Nanobody variants against a bacterial DUF4440 domain-containing protein

Target, DUF4440 domain-containing protein: MKELENYILSVNTCDEALIREVWSAQDICSMIFPKGEIEGLQAIIDSFYHGAMAQYEKRKLQQDAVKIQEFGDITIVRFYWTLYAIMRDSGEHIINKGRETQVYRSFPTGKKLIHVHYSRLP

Starting nanobody, numbered sequentially along the chain: QVQLQESGGGLVQPGGSLRLSCAASGFTVSSYQMSWVRQAPGEGREWVSSIFPIGGSTYYADSVKGRFTIARDNVKNTLYLLMDSLKSDDTAVYYCARFDQETLYFSWGQGTQVTVSS

All structures and outcomes described here are computed predictions, and none has been measured in an experiment.

The first mutant combines F52L in CDR2 with F106M in CDR3, and its predicted affinity is lower than that of the starting nanobody. Binder F52 rests against target A54, Q55 and R88, while binder F106 lies on the target's helical residues D46, S47 and G51. With both rings replaced, the nanobody cannot be placed reliably. Aliphatic side chains may cover these surfaces less well, though either substitution could be responsible. The start remains the working design.

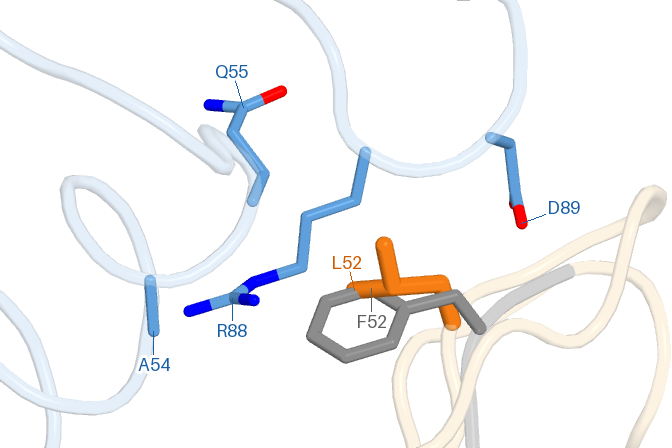
Binder F52L beside target A54, Q55, R88 and D89, with the old side chain in gray, the new one in orange and target residues in blue. Only one of the repeated predictions is pictured each time, with dashes for its possible hydrogen bonds; a bond that most other predictions lack is treated as absent in the text.

T103M, in CDR3, gives higher predicted affinity. The threonine only grazes target F33, and the methionine brushes both F33 and K35. A longer, flexible side chain may suit the aromatic ring and the lysine's hydrocarbon stem, but such light contacts hardly explain the gain. T103M enters the working design.

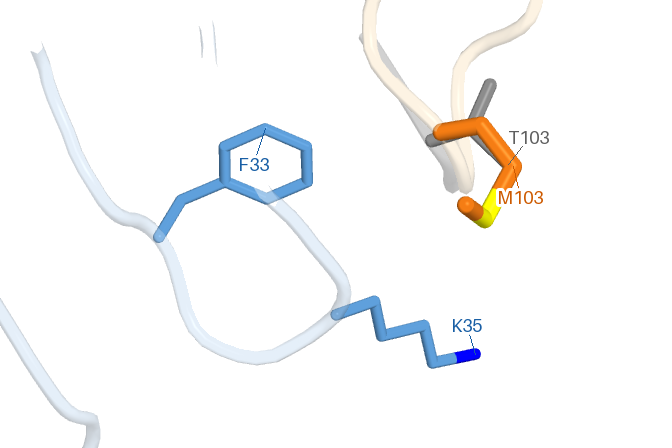
Binder T103M with target F33 and K35.

With S57F in CDR2, predicted affinity is far lower. The serine sits against a target loop, hydrogen bonding to D89 and to the backbone of R88. Phenylalanine touches both residues but makes none of those bonds, and a new contact between binder I54 and target D89 does not compensate. A bulky ring seems poorly suited to this charged loop, so S57 stays.

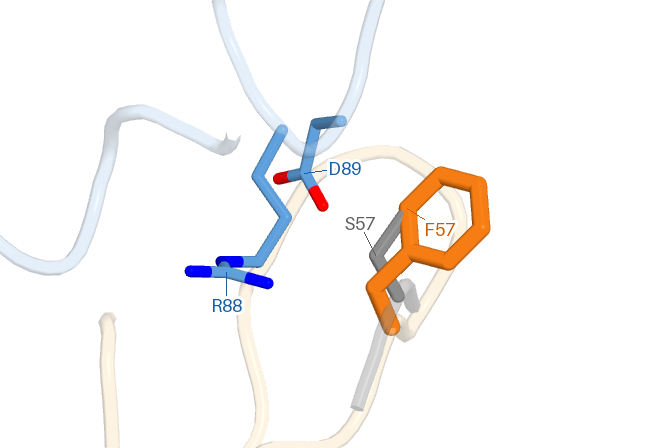
Binder S57F next to target R88 and D89.

The CDR1 substitution Q33D lowers predicted affinity sharply. Binder Q33 hydrogen bonds to the backbone of target H50, whereas the aspartate mutant has no dependable binding position. Aspartate is shorter and cannot donate a side-chain hydrogen bond, which may put that interaction out of reach. The glutamine is kept.

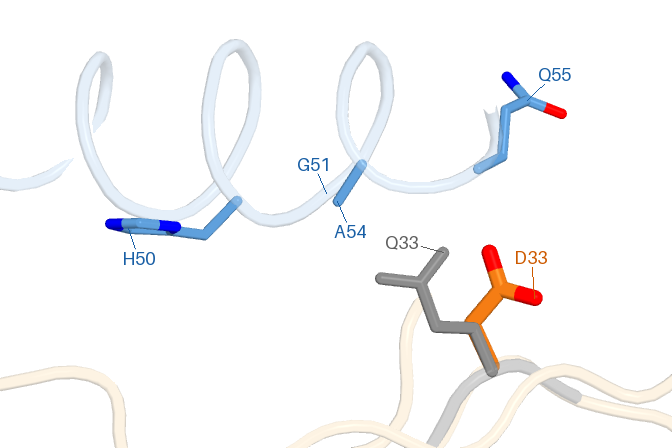
Binder Q33D, overlaid on the earlier design's pose, with target H50, G51, A54 and Q55.

Predicted affinity is also much lower for L104P in CDR3. The leucine nestles among target F33, I38 and A52, and its backbone hydrogen bonds to target S47. Proline holds no lasting contact, and the nanobody shifts: binder R45 loses its salt bridge to target D46, and binder F99 leaves target S47 and G51. Proline's short reach and constrained backbone, which lacks an amide hydrogen, probably dislodge an anchor for the wider interface. The substitution is dropped.

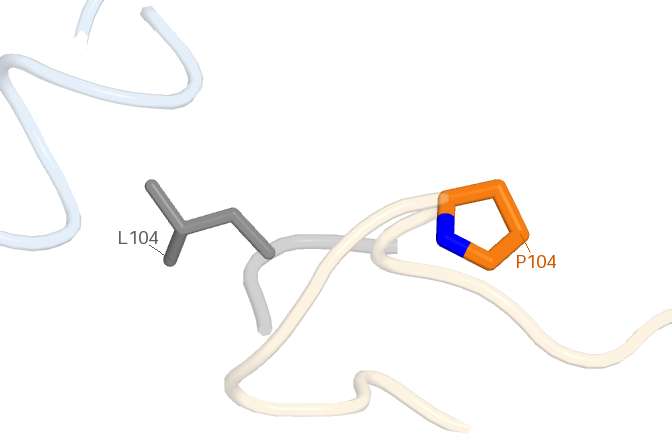
Binder L104P, with the old binder overlaid on the new pose and no target residue near enough to draw.

Pairing Q33Y in CDR1 with L104M in CDR3 leaves predicted affinity far below that of the working design. The original residues supply the bond to the target H50 backbone and the nonpolar contact with target F33, I38 and A52. The modelled mutant complex is too uncertain to show what replaces them. Tyrosine may crowd the glutamine's site, or methionine may fit the nonpolar patch less well. Neither is retained.

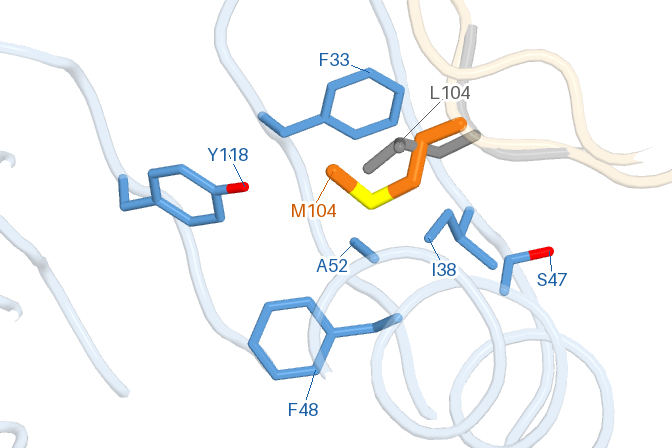
Binder L104M among target F33, I38, S47, F48, A52 and Y118.

The CDR2 pair P53Y and Y59W has lower predicted affinity. Binder P53 skims target D89, and tyrosine adds only a faint touch on target Q55. Binder Y59 leans on target R88, while tryptophan covers A54 as well, and the backbone of binder G55 gains a hydrogen bond to target D89. These added contacts do not explain the decline. Losing proline's restraint on the loop is one possibility, but the substitutions are not tested separately, and both are set aside.

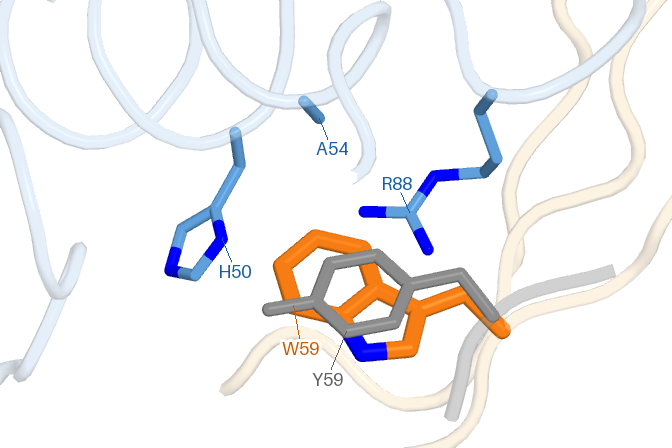
Binder Y59W with target H50, A54 and R88.

L104H brings a large drop in predicted affinity. Where leucine spans target F33, I38 and A52, the histidine mutant finds no convincing placement. A polar ring is plausibly costly to bury against these nonpolar side chains. The working design is unchanged.

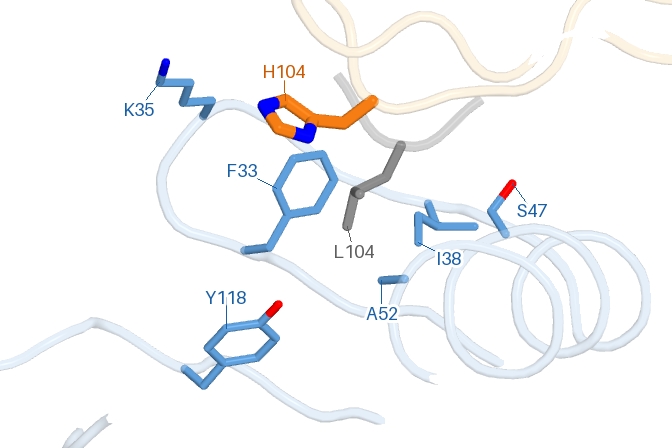
Binder L104H, overlaid on the earlier design's pose, with target F33, K35, I38, S47, A52 and Y118.

For F52N in CDR2, predicted affinity is far lower. Phenylalanine offers a broad face to target A54, Q55 and R88, and with asparagine the bound arrangement becomes uncertain. The small polar amide probably cannot cover the alanine and the hydrocarbon portions of the two longer side chains. This agrees with the mutant containing F52L, and here the loss belongs to position 52 alone. F52 stays.

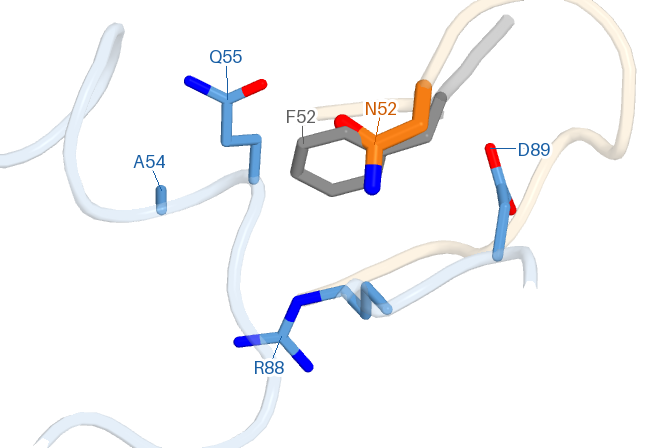
Binder F52N facing target A54, Q55, R88 and D89.

The CDR3 mutant F106H likewise has much lower predicted affinity. Binder F106 lies along target D46, S47 and G51, and no trustworthy complex emerges with histidine. Glycine leaves the helix surface open to a flat side chain, and the smaller, more polar ring may cover it poorly. The substitution is discarded.

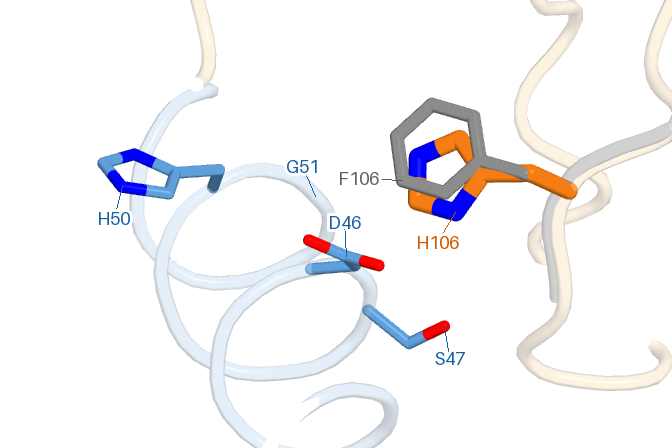
Binder F106H, overlaid on the earlier design's pose, with target D46, S47, H50 and G51.

Y105R, also in CDR3, leaves predicted affinity about the same. Tyrosine and arginine each make only glancing contact with target S47, which may be why the exchange is tolerated. Elsewhere, binder R45 loses its contact with target Q42 and its salt bridge to D46, and binder F106 loses target S47, with no evident net cost. The working design keeps Y105.

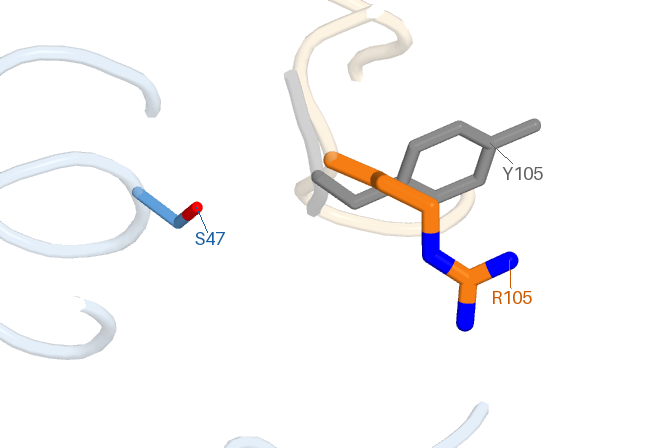
Binder Y105R near target S47.

Combining G56Q in CDR2 with L104W in CDR3 yields higher predicted affinity. Binder G56 just reaches target D89, and glutamine has no persistent partner. At position 104, tryptophan keeps the contacts with target F33 and A52 and the backbone bond to S47, while trading I38 for F48. In the framework, binder W47 gains contact with target D46 and binder R45 loses target Q42. Binder S57 also gives up its backbone bond to target D89. A large, mostly nonpolar ring against the target's phenylalanines is a plausible source of the gain, although no mutant isolates it. Both substitutions are carried forward.

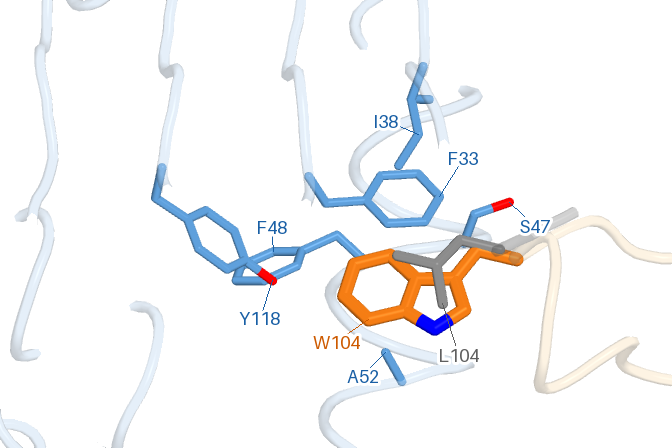
Binder L104W among target F33, I38, S47, F48, A52 and Y118.

F52Y together with W104I sends predicted affinity far lower. In the working design, binder F52 meets target A54, Q55 and R88, and binder W104 meets target F33, F48 and A52. The mutant's position on the target is unresolved. The added hydroxyl may be hard to accommodate, or the short, branched isoleucine may underfill the nonpolar patch. The effects cannot be separated, and F52 and W104 remain.

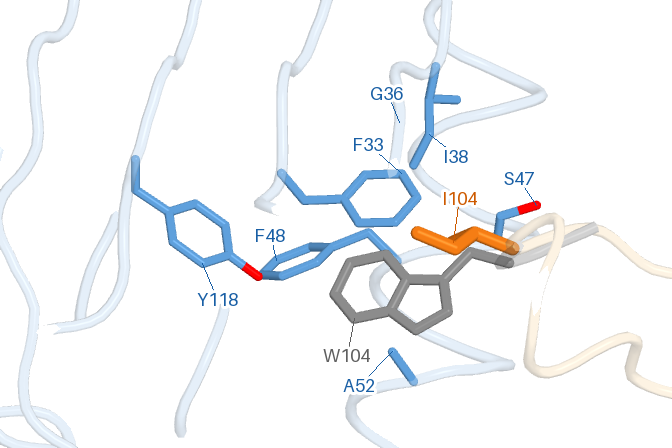
Binder W104I, overlaid on the earlier design's pose, with target F33, G36, I38, S47, F48, A52 and Y118.

Predicted affinity falls steeply with F106Y. The phenylalanine now contacts target D46, S47, H50 and G51, and adding a hydroxyl is enough to leave the complex poorly defined. Taken with F106H and the mutant containing F106M, this suggests a close fit that suits a plain nonpolar ring. F106 is retained.

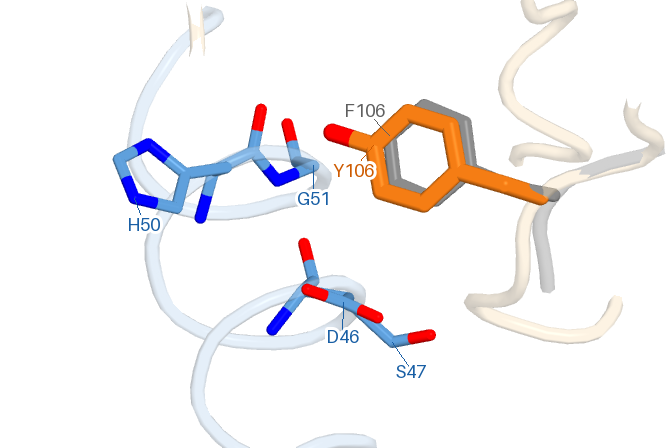
Binder F106Y, overlaid on the earlier design's pose, with target D46, S47, H50 and G51.

With I54R in CDR2, predicted affinity is higher. Isoleucine has no consistent target contact, whereas arginine lightly touches target D89, and binder R45 regains its contact with target Q42. A positive charge near the acidic loop residue may help, though no salt bridge to it appears. I54R joins the working design.

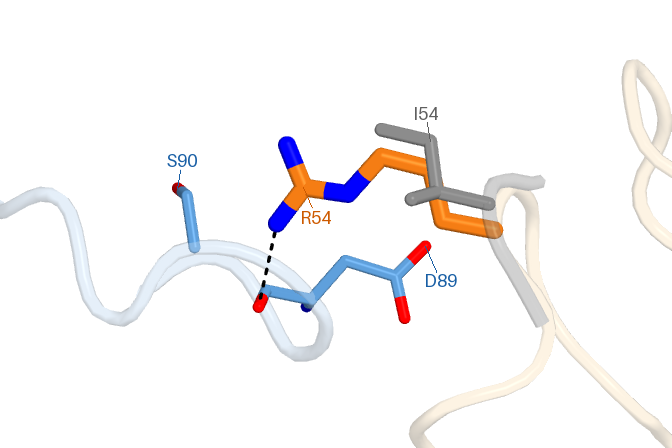
Binder I54R near target D89 and S90.

The CDR2 substitutions P53L and S57Y together give far lower predicted affinity. Leucine, like proline, only grazes target D89. Binder S57 at this stage simply rests on target R88, and tyrosine extends that contact to D89. The contacts alone do not account for the loss. It echoes S57F and suggests that a large ring is unwelcome here, but removing the proline may also contribute. Neither substitution is kept.

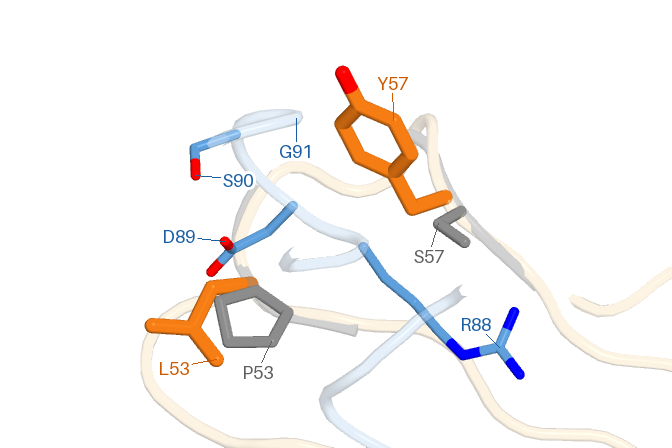
Binder S57Y and P53L with target R88, D89, S90 and G91.

The best design in the series carries I54R, G56Q, T103M and L104W. Its predicted affinity is far higher than that of the start, and its interface is modelled with confidence.

Final nanobody: QVQLQESGGGLVQPGGSLRLSCAASGFTVSSYQMSWVRQAPGEGREWVSSIFPRGQSTYYADSVKGRFTIARDNVKNTLYLLMDSLKSDDTAVYYCARFDQEMWYFSWGQGTQVTVSS

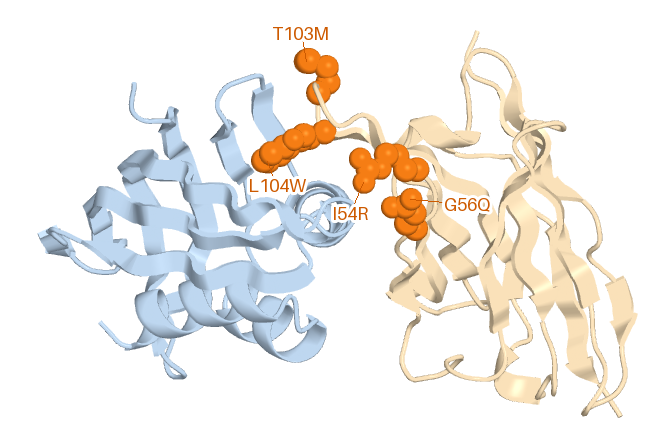
The whole final complex, with the target in pale blue, the binder in pale orange and side chains that differ from the start as orange spheres.

Against this target, the predictions favor an aromatic core. Binder position 104 calls for a large hydrophobic side chain, in the best design a tryptophan against target F33, F48 and A52, with its backbone bonded to S47. Phenylalanine is preferred at binder 106, over target D46, H50 and G51, and at binder 52, against target A54, Q55 and R88. Binder Q33 adds a hydrogen bond to the target H50 backbone. Binder W47 and F99 extend the aromatic surface, and salt bridges join binder R45 to target D46 and binder E102 to target K35, although these positions are never varied.

At the edges, the predictions favor a small serine at binder 57 beside target R88, arginine at binder 54 near target D89, and methionine at binder 103 near target F33 and K35. They argue against proline or histidine at 104, histidine or tyrosine at 106, asparagine at 52, aspartate at 33 and bulky rings at 57, even where those rings touch more of the target.